Designing a minibinder against a bacterial Archease domain-containing protein

The target is an Archease domain-containing protein from Bacteria.

Target sequence: MKRYRVFDHTADLGIEVFGKTQADLFSRAALALFDLLVEGVDAQTTASTEARKLVIDGADSADLFVNFLREILYLFNGEGFLLTECRIAQIAERRLRADIRGRRYDARKDRVKTEIKAVTYHQAAVVQTARGWQGRVVFDV
Starting binder, 64 residues: MKTLEERLEELNRELFRLNIALWAAGEDPGSEEARRLEEAKREYRRVSEELSRERRERERRRRR

Predicted structure:
């Protein structure tokens, strides 16, 4: 069951993500990004994993969301890090701390579903609603 | 003239291509692929830091 909704863009890919808390929203968004990027990531949860800690800053909540997802994307593109777990340990308006786990991308076993070239500020938003927290972001593909 | 965001997009594409090329070349740290990847990572961080500084300055002006 997907925890996010894709919305249509002719040249880009947008998602809306929902969480019961702001921390839940951010962790679900990071995992959603990897669900879009590669096939079968969750099927390899028994593989050896590496833990990392992230500290992400932003000018406001939407900027924090974009900066967080940009770092997660960078870890995949630049270091071959396939995110498998994400826990937001602390989150405020302009800073978050995350504990993440991931494994090494293996081009023989992992299939890229969508090449995501960027996380953009286009339509980026983080809002609290009656149902919880909603995030929106557009990726360049 | 390219924005910092556009430059970051180009670097993400470059990083992805170089990382795949490095994997295909056996992940040799002395290879040309490894050297180009490290250069692209440095540039990514430079552009990312500049973008962050620009966003903080924009927020500071908004609060006045």

Nothing here was measured in a laboratory: the structures are computed, and each effect is judged by how a structure prediction model scores the interface.

What happens with glycine in place of Asn19? The working design, meaning the best so far, is at first the starting binder. Its Asn19, on the first helix, makes only slight contact with the target's Phe76, Asn77, Gly78, Glu79 and Gly80.

Result: The substitution is predicted to be harmless, with no real change, and the working design stays as it is. Gly19 just grazes Asn77, while the binder's Trp23 shifts from Ala107 and Arg108 toward Glu79, Gly80 and Tyr105. Probably there was little side-chain contact at position 19 to lose.

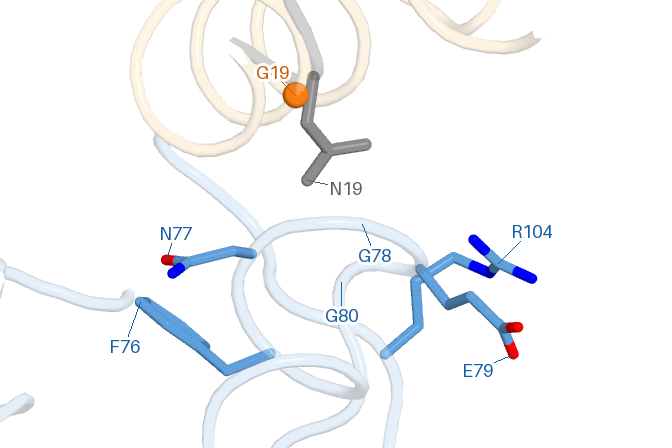
Glycine in place of the binder's Asn19, near the target's Phe76, Asn77, Gly78, Glu79, Gly80 and Arg104 (old side chain gray, new one orange, target residues blue). Throughout, dashed lines are the polar contacts of just the one model drawn; some don't hold up in repeat predictions, and the text doesn't count them.

What does leucine do in place of Tyr44? This tyrosine, on the second helix, rests against the target's Tyr74.

Result: Predicted affinity falls sharply, and Tyr44 is kept. The model no longer places the binder with confidence, so the new contacts cannot be read. Leucine is greasy but not aromatic, and the loss of ring-to-ring contact with Tyr74 is a likely reason.

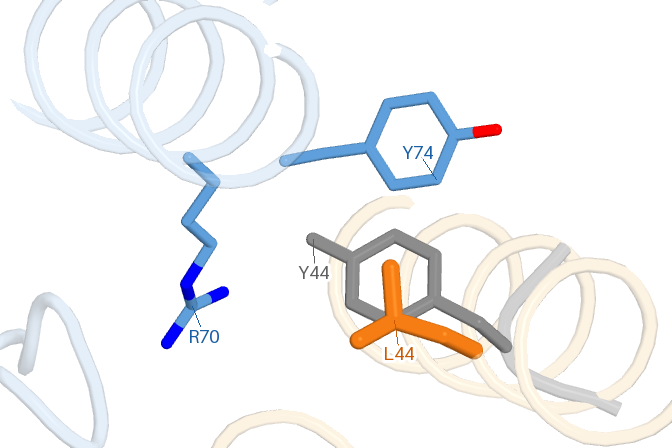
Leucine in place of the binder's Tyr44, with the target's Arg70 and Tyr74.

Can four positions change together: methionine in place of Ile20, Trp23 and Glu59, and valine in place of Arg45? On the first helix, Ile20 touches the target's Tyr105, and Trp23 touches Ala107 and Arg108. On the second, Arg45 forms a salt bridge with Glu71 and lies against Tyr74, while Glu59 touches Ala59 but sits near Asp60, which is also negative.

Result: Computed binding barely moves, and none of the four is carried forward. Met20 and Met23 both contact Tyr105, Met59 keeps Ala59, and Val45 has no lasting contact. Losing the salt bridge may be offset by removing the negative charge near Asp60, though the group cannot show this.

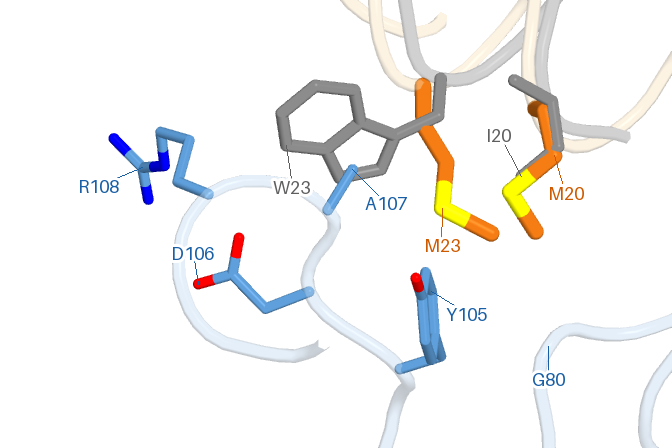
Methionine in place of the binder's Ile20 and Trp23, with the target's Gly80, Tyr105, Asp106, Ala107 and Arg108.

How does a variant with valine in place of Leu15 and tyrosine in place of Arg45 compare? Leu15, on the first helix, fits against the target's Tyr74, Asn77 and Gly78. Arg45 pairs with Glu71 and also covers Tyr74.

Result: This variant is expected to be a much weaker binder, and the working design is unchanged. No reliable placement remains from which to read contacts. Valine is smaller than leucine and tyrosine cannot replace arginine's positive charge; either could contribute, and the pair does not separate them.

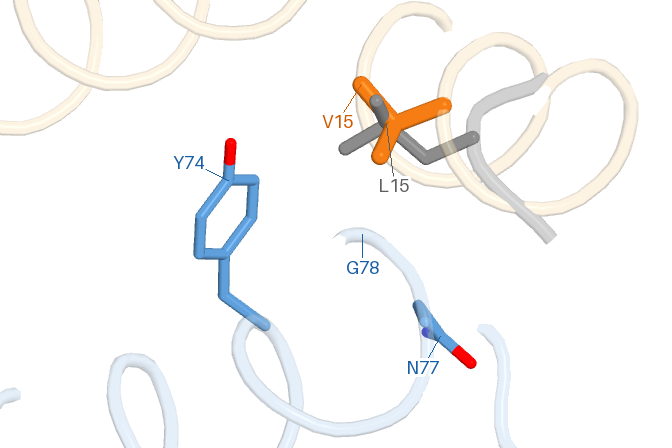
Valine in place of the binder's Leu15, with the target's Tyr74, Asn77 and Gly78.

What follows from phenylalanine in place of Glu5, tyrosine in place of Lys41, lysine in place of Arg55 and histidine in place of Arg63? Glu5 forms a salt bridge with the target's Arg70 and touches Tyr121. Lys41 lies along Tyr74 and Gly78. Arg55 pairs with Asp63 and touches Tyr121, and Arg63 sits near Arg94, a like charge.

Result: Together the substitutions are predicted to weaken binding severely, so all four are dropped. The modelled pose is too uncertain to give new contacts. Phenylalanine cannot keep the salt bridge of Glu5, which may matter, but no single change can be blamed.

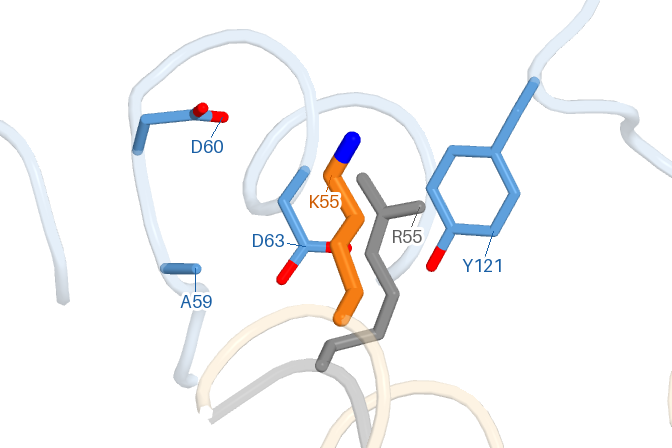
Lysine in place of the binder's Arg55, with the target's Ala59, Asp60, Asp63 and Tyr121.

Is methionine a fair stand-in for Phe16? This first-helix phenylalanine is in contact with the target's Phe76, Asn77, Val112 and Glu115.

Result: It is predicted to be harmful, a plain loss, and Phe16 stays. Met16 still meets Phe76 and Asn77 but no longer Val112 or Glu115. Nearby, Ile20 loses Tyr105, and Trp23 trades Ala107 and Arg108 for Tyr105. The flexible, non-aromatic chain seems to fill this site less well.

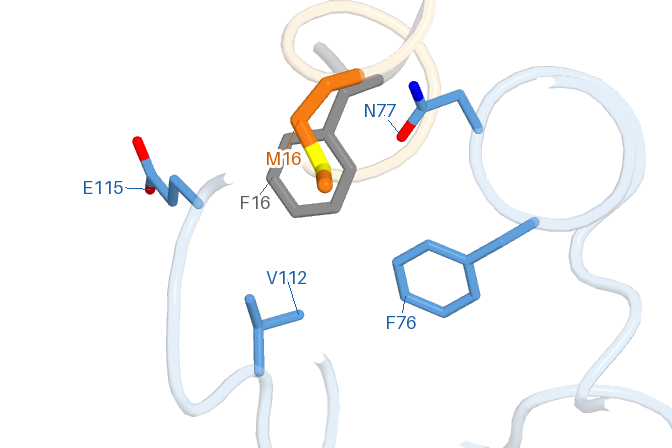
Methionine in place of the binder's Phe16, with the target's Phe76, Asn77, Val112 and Glu115.

What if threonine takes the place of Phe16 while tyrosine takes the place of Arg13? Phe16 has the contacts just described, and Arg13, on the same helix, lies against the target's Lys117.

Result: Computed binding goes down by a large margin, and neither substitution is kept. The binder has no dependable modelled position. Threonine is much smaller than phenylalanine and partly polar, which would probably leave the site poorly filled, although the part played by Tyr13 is unknown.

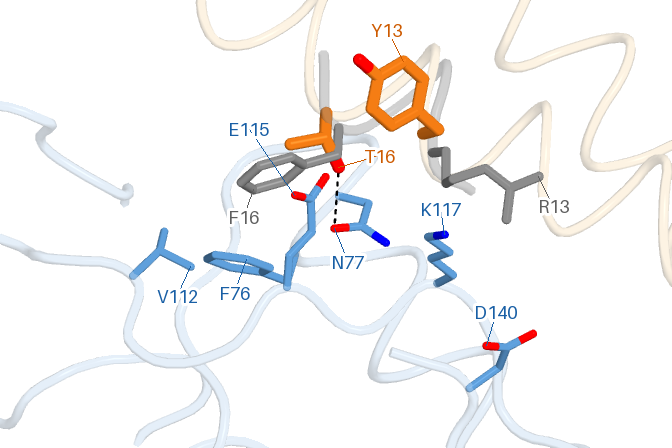
Threonine in place of the binder's Phe16 and tyrosine in place of its Arg13, with the target's Phe76, Asn77, Val112, Glu115, Lys117 and Asp140.

Do four closer swaps fare differently: aspartate in place of Glu9, isoleucine in place of Leu15, histidine in place of Lys41 and glutamine in place of Arg55? Glu9 touches the target's Ala118 and sits near the like-charged Asp140. Leu15 contacts Tyr74, Asn77 and Gly78, Lys41 contacts Tyr74 and Gly78, and Arg55 pairs with Asp63.

Result: Predicted affinity again falls steeply, leaving the working design as before. The pose is not trustworthy enough to list contacts. Glutamine has no charge to pair with Asp63, one possible cause among four.

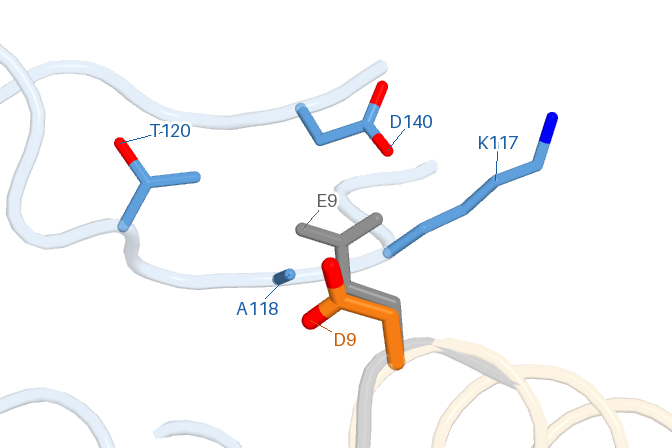
Aspartate in place of the binder's Glu9, laid onto the earlier design's pose, with the target's Lys117, Ala118, Thr120 and Asp140.

What does glutamine do in place of Trp23? The tryptophan sits at the far end of the first helix, against the target's loop residues Ala107 and Arg108.

Result: The variant is expected to be a far stronger binder and becomes the working design. The side chain of Gln23 hydrogen-bonds to the backbone of Tyr105 and Ala107. Ile20 now reaches Ala107, and Phe16 gains a backbone-to-backbone hydrogen bond with Asn77, while Lys41 loses Gly78. A polar side chain probably suits this exposed loop backbone better than a bulky ring.

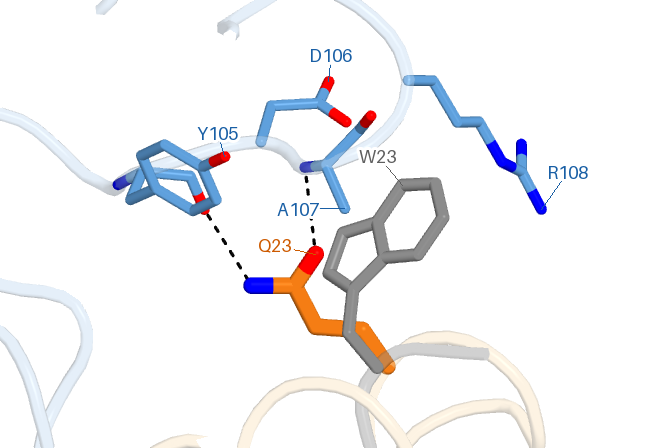
Glutamine in place of the binder's Trp23, with the target's Tyr105, Asp106, Ala107 and Arg108.

Does glutamine in place of Arg63 matter? Arg63, near the end of the second helix, lies close to the target's Arg94, and both are positive.

Result: No meaningful change is predicted, and Arg63 remains. Gln63 removes the like charge but finds no lasting contact of its own, which may be why nothing is gained.

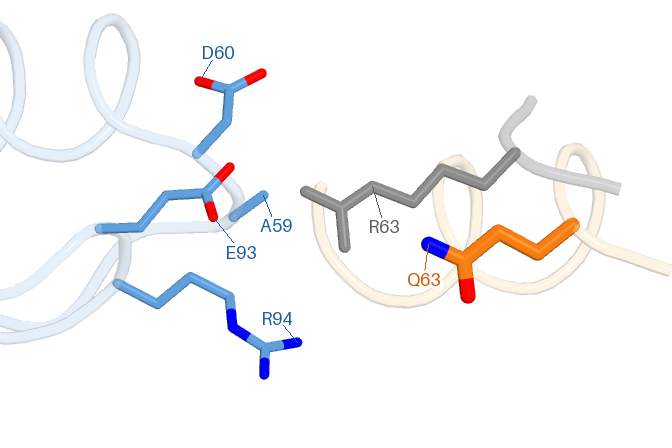
Glutamine in place of the binder's Arg63, with the target's Ala59, Asp60, Glu93 and Arg94.

How does a variant with glutamine in place of Arg13 and isoleucine in place of Glu59 behave? Arg13 sits near the target's Lys117, a like charge. Glu59 touches Ala59 with the negative Asp60 close by.

Result: The pair is predicted to strengthen binding, a plain gain, and both are carried forward. Gln13 hydrogen-bonds to Glu115 and still lies against Lys117; Ile59 reaches Ala59 and Asp63; Lys41 regains Gly78. Each substitution removes a like-charge clash, a plausible reason, but their shares are not separated.

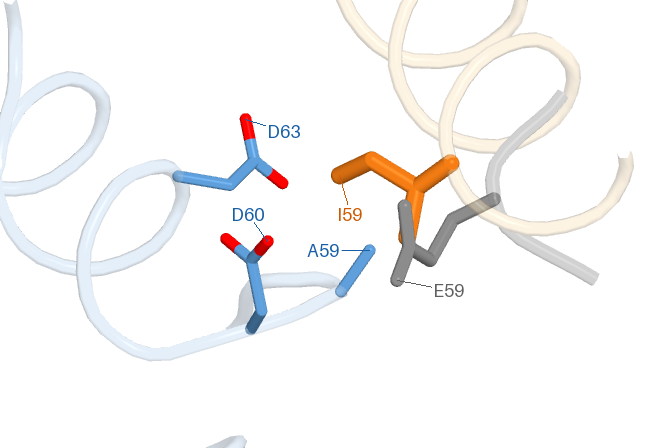
Isoleucine in place of the binder's Glu59, with the target's Ala59, Asp60 and Asp63.

Is anything altered by glutamine in place of Arg42 and asparagine in place of Ser48? Both positions are on the second helix, and neither old residue has steady contact with the target.

Result: The pair is predicted to be harmless, and the working design is retained. Gln42 still contacts nothing steadily, and Asn48 only brushes Arg70. Side chains that hardly meet the target probably have little to change.

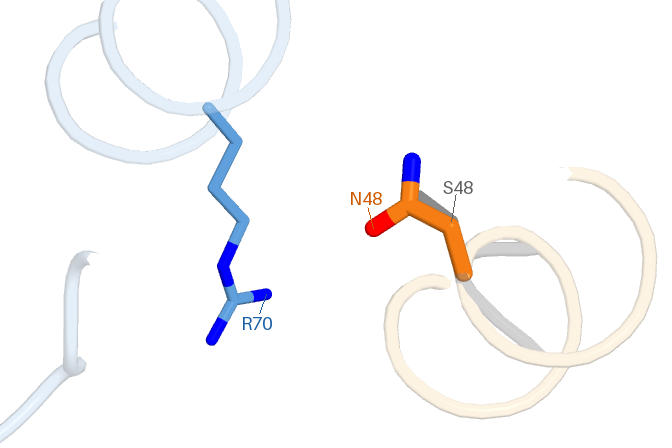
Asparagine in place of the binder's Ser48, with the target's Arg70.

Can asparagine take the place of Gln13, with alanine in place of Arg56? Gln13 hydrogen-bonds to the target's Glu115 and lies against Lys117, while Arg56, on the second helix, contacts Ala59.

Result: Computed binding stays level, so neither is adopted here. Asn13 loses the bond to Glu115 and only grazes Lys117, Ala56 just meets Ala59, and Phe16 gives up its backbone bond with Asn77. Contacts are lost without a predicted cost, and the model's contacts do not explain why.

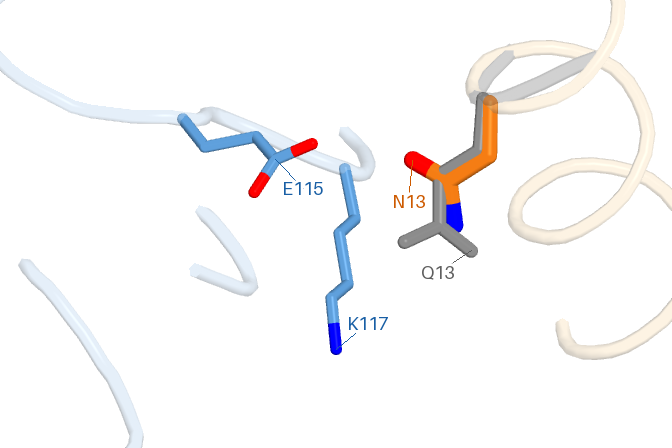
Asparagine in place of the binder's Gln13, with the target's Glu115 and Lys117.

What comes of phenylalanine in place of Glu9 and arginine in place of Lys41? Glu9 now touches the target's Lys117, Ala118 and Asp140, the last a like charge. Lys41 lies along Tyr74 and Gly78.

Result: Predicted affinity holds steady, and both old residues stay. Phe9 contacts Lys117 and Asp140 but not Ala118; Arg41 keeps Tyr74 and hydrogen-bonds to the backbone of Gly78. Arginine keeps lysine's positive charge, which may help explain why it is tolerated.

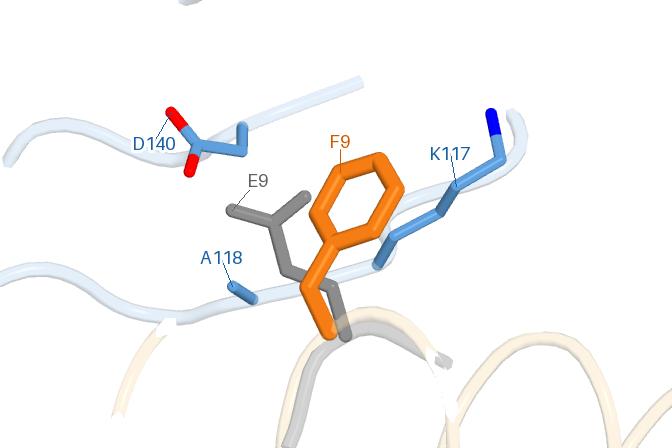
Phenylalanine in place of the binder's Glu9, with the target's Lys117, Ala118 and Asp140.

What do four substitutions do together: tyrosine in place of Glu5, alanine in place of Glu9, aspartate in place of Glu27 and alanine in place of Arg56? Glu5 now only skims the target's Tyr121. Glu9 is still near Asp140, Glu27 in the loop forms a salt bridge with Arg104, and Arg56 contacts Ala59.

Result: Computed binding goes up plainly, and all four enter the working design. Tyr5 contacts Ala118, Thr120 and Asp140 and hydrogen-bonds to Asp140. Ala9 keeps Lys117, Asp27 keeps the salt bridge, and Ala56 barely meets Ala59. Fewer negative charges near Asp140 may help, though the group leaves individual credit open.

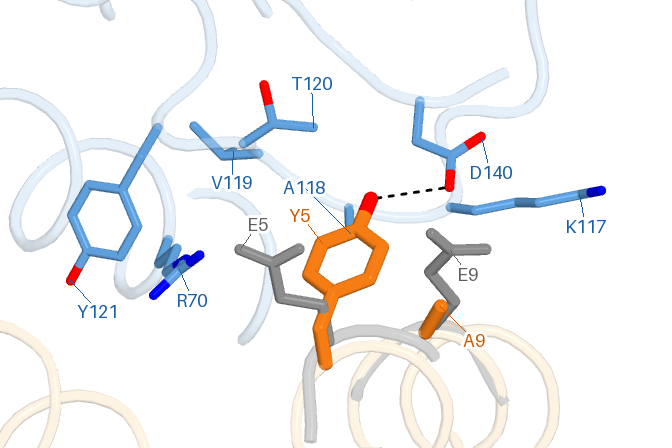
Alanine in place of the binder's Glu9 and tyrosine in place of its Glu5, with the target's Arg70, Lys117, Ala118, Val119, Thr120, Tyr121 and Asp140.

What about tyrosine in place of Gln23 and alanine in place of Ile59? Gln23 hydrogen-bonds to the backbone of the target's Tyr105 and Ala107 and touches Arg104. Ile59 contacts Ala59, Asp60 and Asp63.

Result: The variant is expected to be a weaker binder, by a plain margin, and the working design stands. Tyr23 touches Arg104, Asp106 and Ala107 and hydrogen-bonds to Asp106, but the backbone bonds are gone. Ala59 on the binder hardly meets the target's Ala59. Asn19 gains a bond to Arg104, while Tyr5, Gln13 and Phe16 each lose a contact. The smaller alanine and the lost backbone bonds may both contribute.

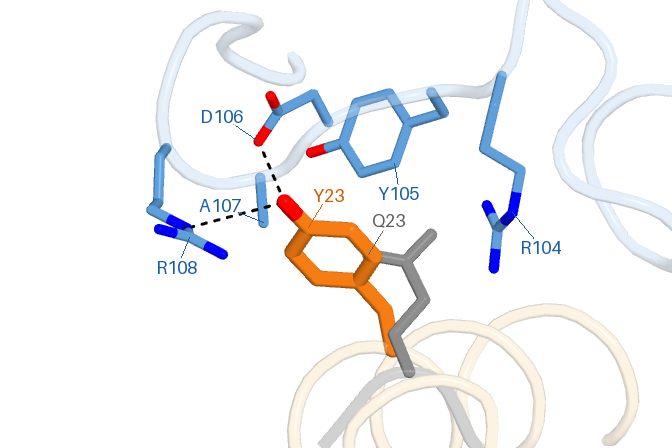
Tyrosine in place of the binder's Gln23, with the target's Arg104, Tyr105, Asp106, Ala107 and Arg108.

The best design overall is therefore the one with Tyr5, Ala9, Gln13, Gln23, Asp27, Ala56 and Ile59, and it is predicted to bind far more strongly than the starting binder.

Final binder: MKTLYERLAELNQELFRLNIALQAAGDDPGSEEARRLEEAKREYRRVSEELSRERAERIRRRRR

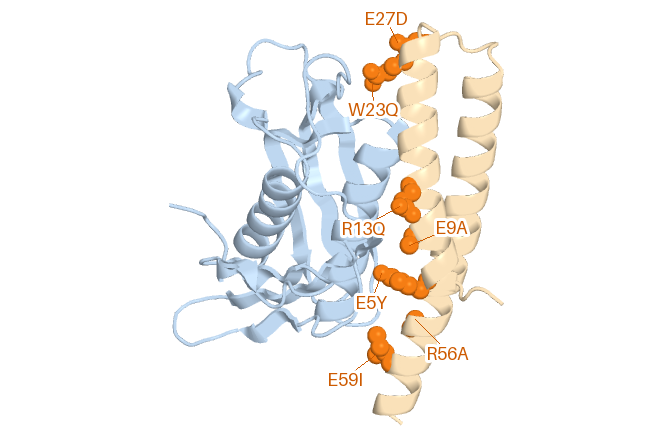
The whole final complex, with the target pale blue, the binder pale orange and the side chains that differ from the start shown as orange spheres.

What does this target want from a binder? The predictions favor an aromatic core: Tyr44 against the target's Tyr74, and Phe16 against Phe76, Asn77 and Val112. Each weakened when replaced alone, so these lessons are the clearest. Leu15 is best left in place, though valine and isoleucine were tried there only in groups.

At position 23, a polar side chain that can bond to the loop backbone at Tyr105 and Ala107 is favored; glutamine earned that credit alone. Along the first helix, Gln13 near Lys117 and Tyr5 with Ala9 near Asp140 look favorable, but they arrived in groups, and Asn13 did no predicted harm. Ile59 suits the patch by Ala59 and Asp63, with the same caution.

Charge deserves matching. Asp27 faces Arg104, Arg45 faces Glu71, and position 41 accepts lysine or arginine. Negative side chains near Asp60 or Asp140, and positive ones near Lys117, are better avoided, although removing a like charge near Arg94 gained nothing. Positions 19, 42 and 48 tolerate change and offer little. It is safest to leave the aromatic core alone and spend substitutions on unmatched charges and the loop-facing end of the first helix.